# Reshaping a nanobody against Roseobacter acetolactate synthase

The target is Roseobacter acetolactate synthase, possibly just one domain of it: MTYVTEAAGVPDALQVPSGQAMDLFEVLVDRVDAETWIRFRFVAPSIARARGEISFFDVQDDFEHLCTRVALPYLKERDLSADAVVVSLLDRPAEFGQADDTLTQFIEVFRIKNGICAWEAL

The starting binder is a nanobody: QVQLVESGGGLVQAGGSLRLSCAASGITFSIDGMGWYRQAPGKERELVAGISVANDKKYYADSVKGRFTISRDNAKNTVYLQMNSLKPEDTAVYYCAAIVAGYQSSAYWGQGTQVTVSS

The site combines a helical stretch of the target (F56, F57, D58), strand residues (Q105 to I107, W119) and loops carrying S55 and G97. The nanobody's CDR3 runs along the strand at Q105 and reaches the helix's phenylalanines. CDR2 meets target S55 and D58, while framework residues cover target F57 and W119.

None of these binders has been made or assayed; structures and binding effects alike are computed. Numbering is sequential along each chain, rather than by an antibody scheme, and every swap is in the binder.

## S52I + Y103E

In CDR2, S52 grazes target S55 and F57; in CDR3, Y103 rests on target G97. What S52I + Y103E produces is essentially unaltered predicted binding, so the start remains the running best. The pose differs, however: I52 lies against target I107, and E103 makes a backbone hydrogen bond with target T2. This says little about either swap in the original pose.

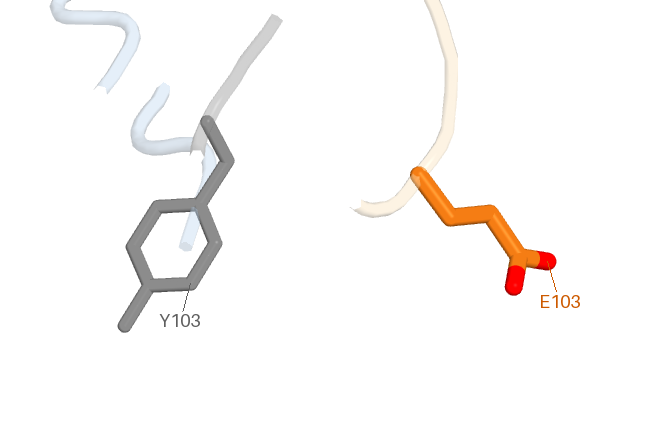
Y103E, with the old binder laid onto the new pose and no target residue near enough to draw; close-ups show old side chains gray, new ones orange and target residues blue. Throughout, dashed lines are the polar contacts of just the one model drawn; a bond that most other predictions lack is treated as absent in the text.

## G50D + G102N

G50 in CDR2 brushes target F57, and G102 in CDR3 hydrogen-bonds to target Q105, backbone to backbone. If we introduce G50D + G102N, we see looser predicted binding. No reliable pose emerges. A carboxylate beside a phenyl ring could be costly, as could a side chain at the backbone pairing.

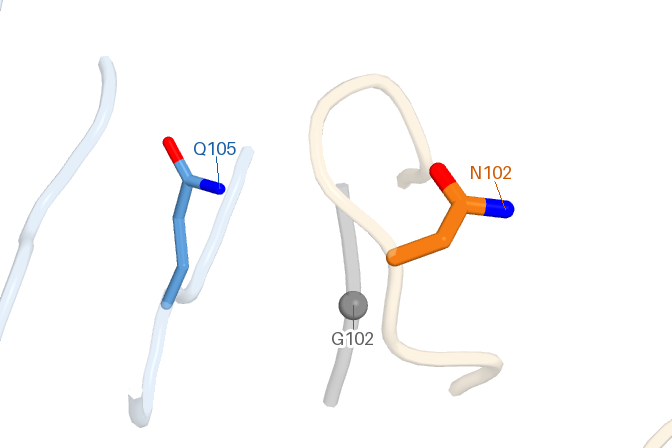
G102N with target Q105.

## I51L + S52N

Both CDR2 residues lightly touch target F57, and S52 also skims target S55. When I51L + S52N is introduced, predicted binding declines. The binder has no convincing placement, and such slight original contacts do not explain why.

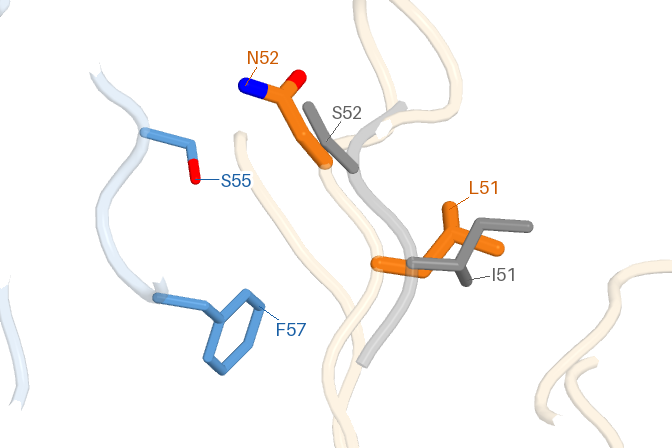
I51L and S52N with target S55 and F57.

## I99Q + S106W

In CDR3, I99 sits against target F56 and F57, while S106 contacts target F56 and hydrogen-bonds to the target's I107 backbone. The I99Q + S106W variant is predicted to bind less tightly than the running best. Its pose is uncertain. Glutamine may suit the aromatic patch poorly, or tryptophan may crowd the strand.

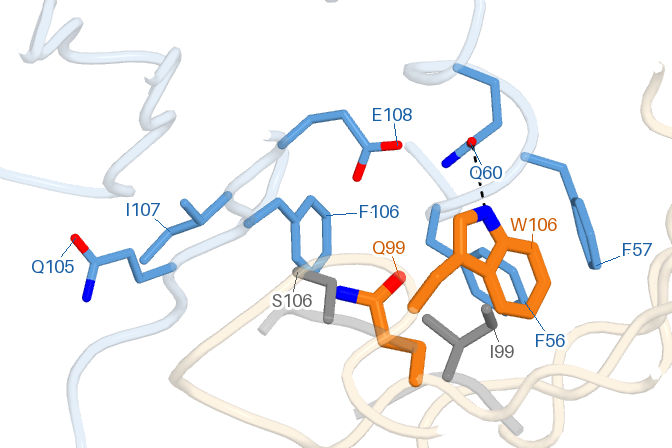
I99Q and S106W with target residues including F56, F57, F106 and I107.

## S52R

This candidate changes only S52, at the fringe of target S55 and F57. S52R seems to diminish predicted affinity. No dependable pose is found; perhaps a long, positive side chain is hard to accommodate near target R49.

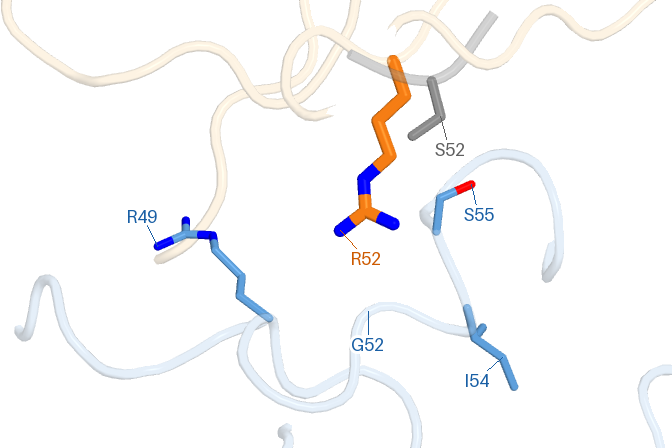
S52R with target R49, G52, I54 and S55.

## I99V + S106T

Here I99, on the target's F56 and F57, loses a carbon, and S106, bonded to the target's I107 backbone, gains one. What I99V + S106T produces is about the same predicted binding, and it is not kept. V99 holds target F56 but not F57, and T106 only skims target Q105 and I107. Conservative swaps appear tolerable here, despite the thinner contacts.

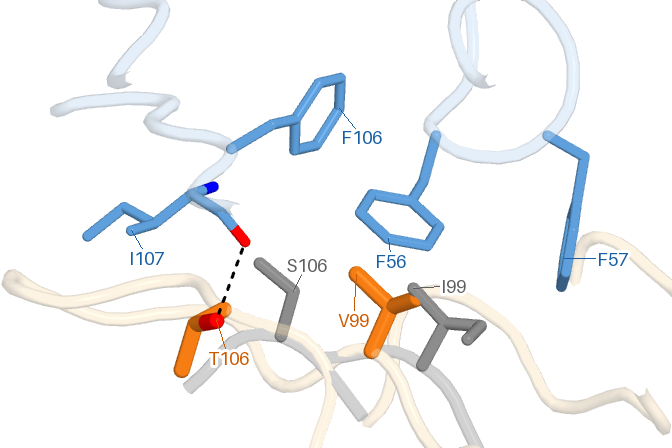
I99V and S106T with target F56, F57, F106 and I107.

## S30N + S105A

Neither S30 in CDR1 nor S105 in CDR3 touches the target consistently. If we introduce S30N + S105A, we see tighter predicted binding, and this becomes the running best. N30 has no stable contact, and A105 just reaches target I107. The contacts do not explain the gain or tell us which swap supplies it.

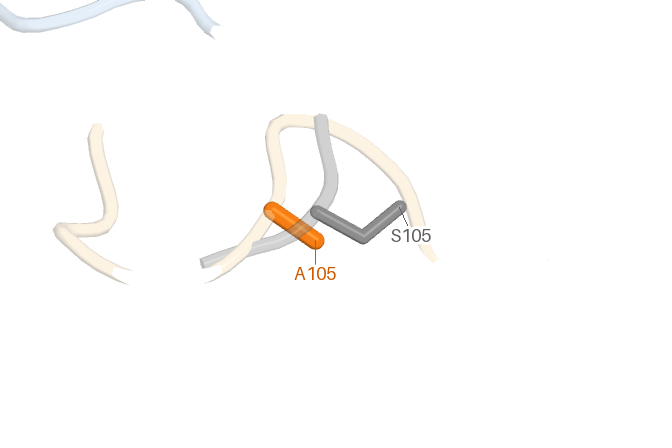
S105A, with no target residue near enough to draw.

## V100I

V100 in CDR3 makes glancing contact with target Q105 and F106. When V100I is introduced into the running best, predicted binding declines. I100 has no persistent contact, although binder W109 picks up target L122. The extra carbon may nudge the loop unfavorably.

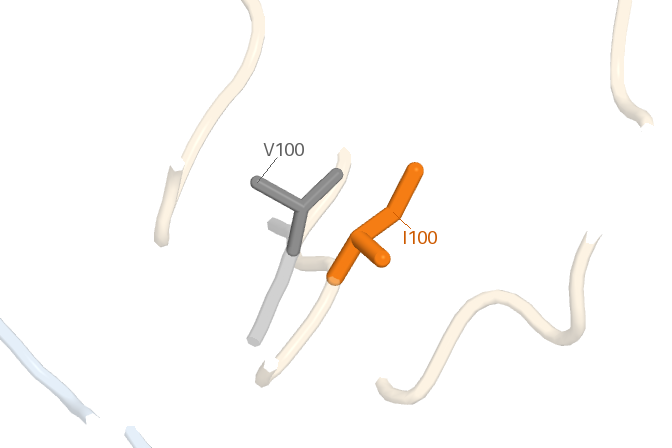
V100I, with no target residue close enough to show.

## A101S

In the running best, CDR3's A101 only brushes target R49, T104 and Q105. The A101S variant is predicted to bind more tightly, and is carried forward. S101 hydrogen-bonds to the backbone of target L103 and Q105, while binder S106 stops packing against target F56. A small hydroxyl probably satisfies backbone groups that a methyl cannot.

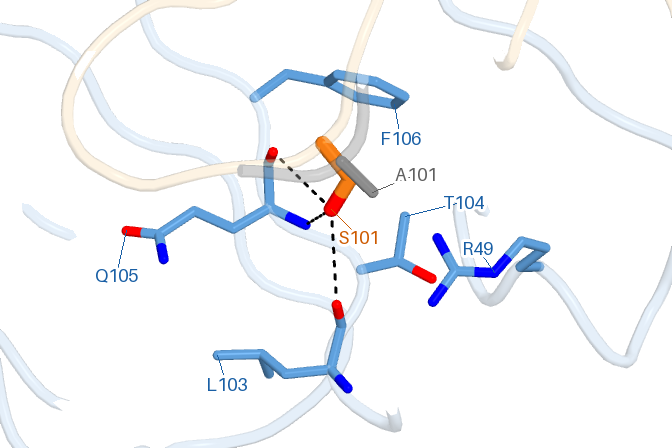
A101S with target R49 and L103 to F106.

## N30D + S101G

N30 now grazes target R49, and S101 holds the target's L103 and Q105 backbone. N30D + S101G seems to diminish predicted affinity sharply. D30 makes no lasting contact. G101 forms a backbone bond with target Q105, but binder G102 loses its own, and binder W109 leaves target W119 and A121. Losing the hydroxyl plausibly unsettles CDR3, though N30D may share the blame.

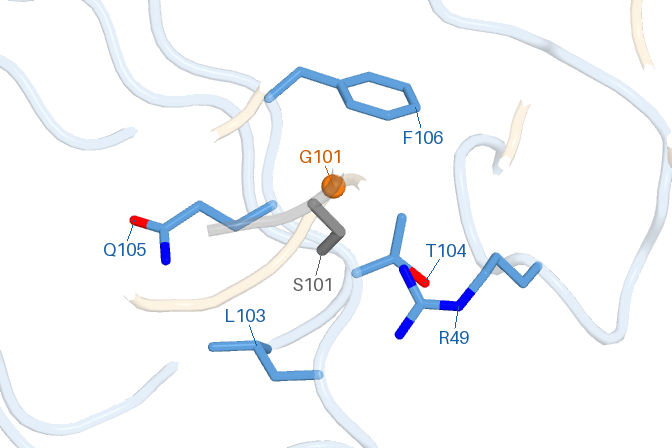
S101G with target R49 and L103 to F106.

## D32N + Y103V

D32 in CDR1 lies against target S55 and F106 and hydrogen-bonds to the target's F56 backbone. Y103 covers target F96 and G97, bonding to the latter's backbone. What D32N + Y103V produces is much weaker predicted binding.

N32 keeps only target F106, and V103 merely brushes target Q105 and I107. Binder I31 gains a backbone bond with target R49, but binder Y37 comes off target Q60, and binder W109 off target W119 and A121. Valine likely cannot reach the loop, and an amide may accept the backbone bond less well than a carboxylate; either could matter.

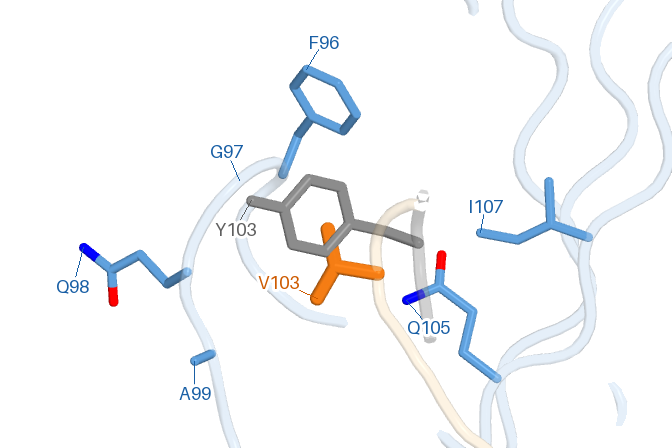
Y103V with target F96 to A99, Q105 and I107.

## G50L + S106H

G50 just touches target F57, and S106 bonds to the target's I107 backbone. If we introduce G50L + S106H, we see far looser predicted binding. No trustworthy pose remains. Crowding would fit the earlier losses involving G50D and S106W, but neither position has been changed alone.

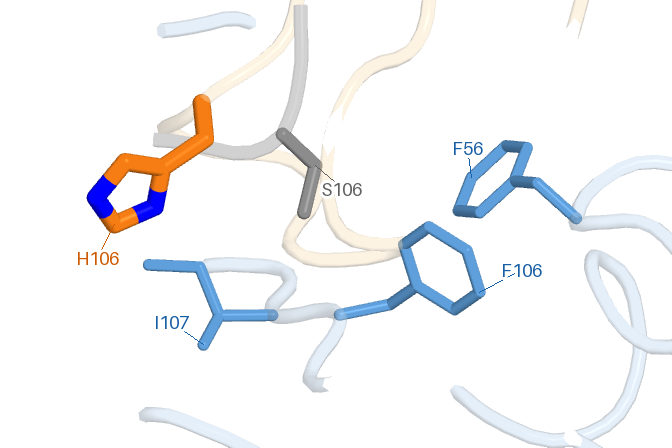
S106H, with the variant laid onto the earlier design's pose, beside target F56, F106 and I107.

## F29D + K58T

F29 in CDR1 and K58 in CDR2 both lack regular contact with the target. When F29D + K58T is introduced, predicted binding improves, giving a new running best. Neither new residue engages the target consistently either, so contacts offer no explanation. Altered loop shape or a more negative overall charge might contribute.

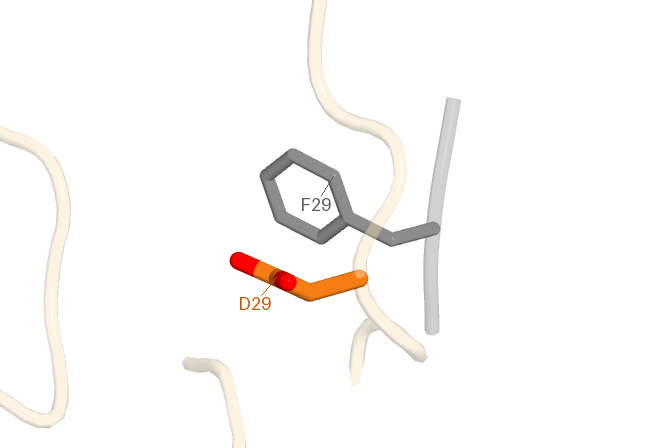
F29D, with no target residue within drawing distance.

## S101N

S101 still hydrogen-bonds to the target backbone at L103 and Q105. The S101N variant is predicted to bind far less tightly than the running best. The pose shifts, leaving N101 only grazing target R49 and Q105. Binder D32 trades target S55, F56 and F106 for a salt bridge with target R49. Binder N55 bonds to the target's G52 backbone and binder K57 leans on target D58, evidently without compensating. Asparagine is probably too large for serine's niche.

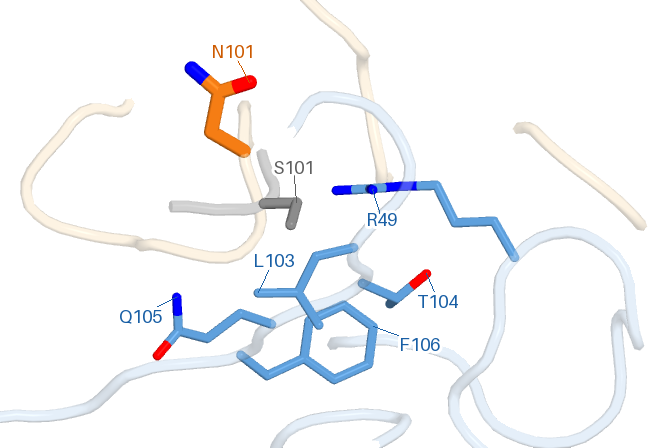
S101N with target R49 and L103 to F106.

## S52A

S52 by now only skims target S55. S52A seems to leave predicted affinity intact, and the running best stands. A52 makes the same light contact, suggesting that this hydroxyl contributes little.

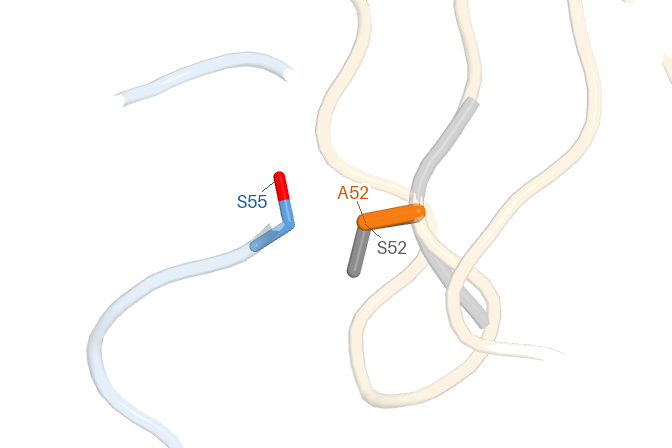
S52A with target S55.

## What this target wants from a binder

The best design carries F29D + S30N + K58T + A101S + S105A. It is predicted to bind far better than the start, with a confidently modelled interface.

Its sequence is: QVQLVESGGGLVQAGGSLRLSCAASGITDNIDGMGWYRQAPGKERELVAGISVANDKTYYADSVKGRFTISRDNAKNTVYLQMNSLKPEDTAVYYCAAIVSGYQASAYWGQGTQVTVSS

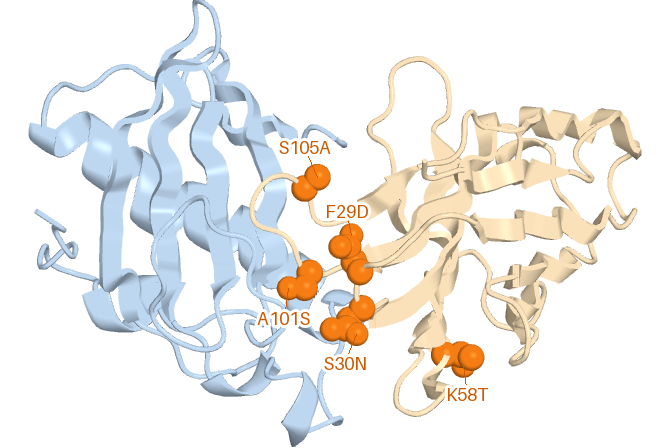
The final complex, target pale blue and binder pale orange, with side chains that differ from the start as orange spheres.

The predictions favor a CDR3 that reads the target's backbone. The clearest evidence is at binder position 101, where serine beats both alanine and asparagine. Binder G102 pairs with target Q105, S106 bonds to target I107, and Y103 reaches the target's F96–G97 loop.

The target's aromatic residues take hydrophobic partners: binder I99 on F56, F57 and F106, binder L47 on F57, and binder Y37, R45 and W109 around W119. Binder D32 accepts a backbone bond from target F56, while binder K57 and Y59 hold target D58. The framework contacts, K57 and Y59 are never varied, so their importance is inferred from structure alone.

The predictions disfavor arginine at binder position 52, isoleucine at 100 and asparagine at 101. More tentatively, since the evidence comes from paired swaps, they favor keeping binder positions 50, 102 and 106 small, keeping 99 hydrophobic, and retaining D32 and Y103. Residues with little target contact also deserve attention, since the paired swaps at 30 and 105 and at 29 and 58 both improve predicted binding.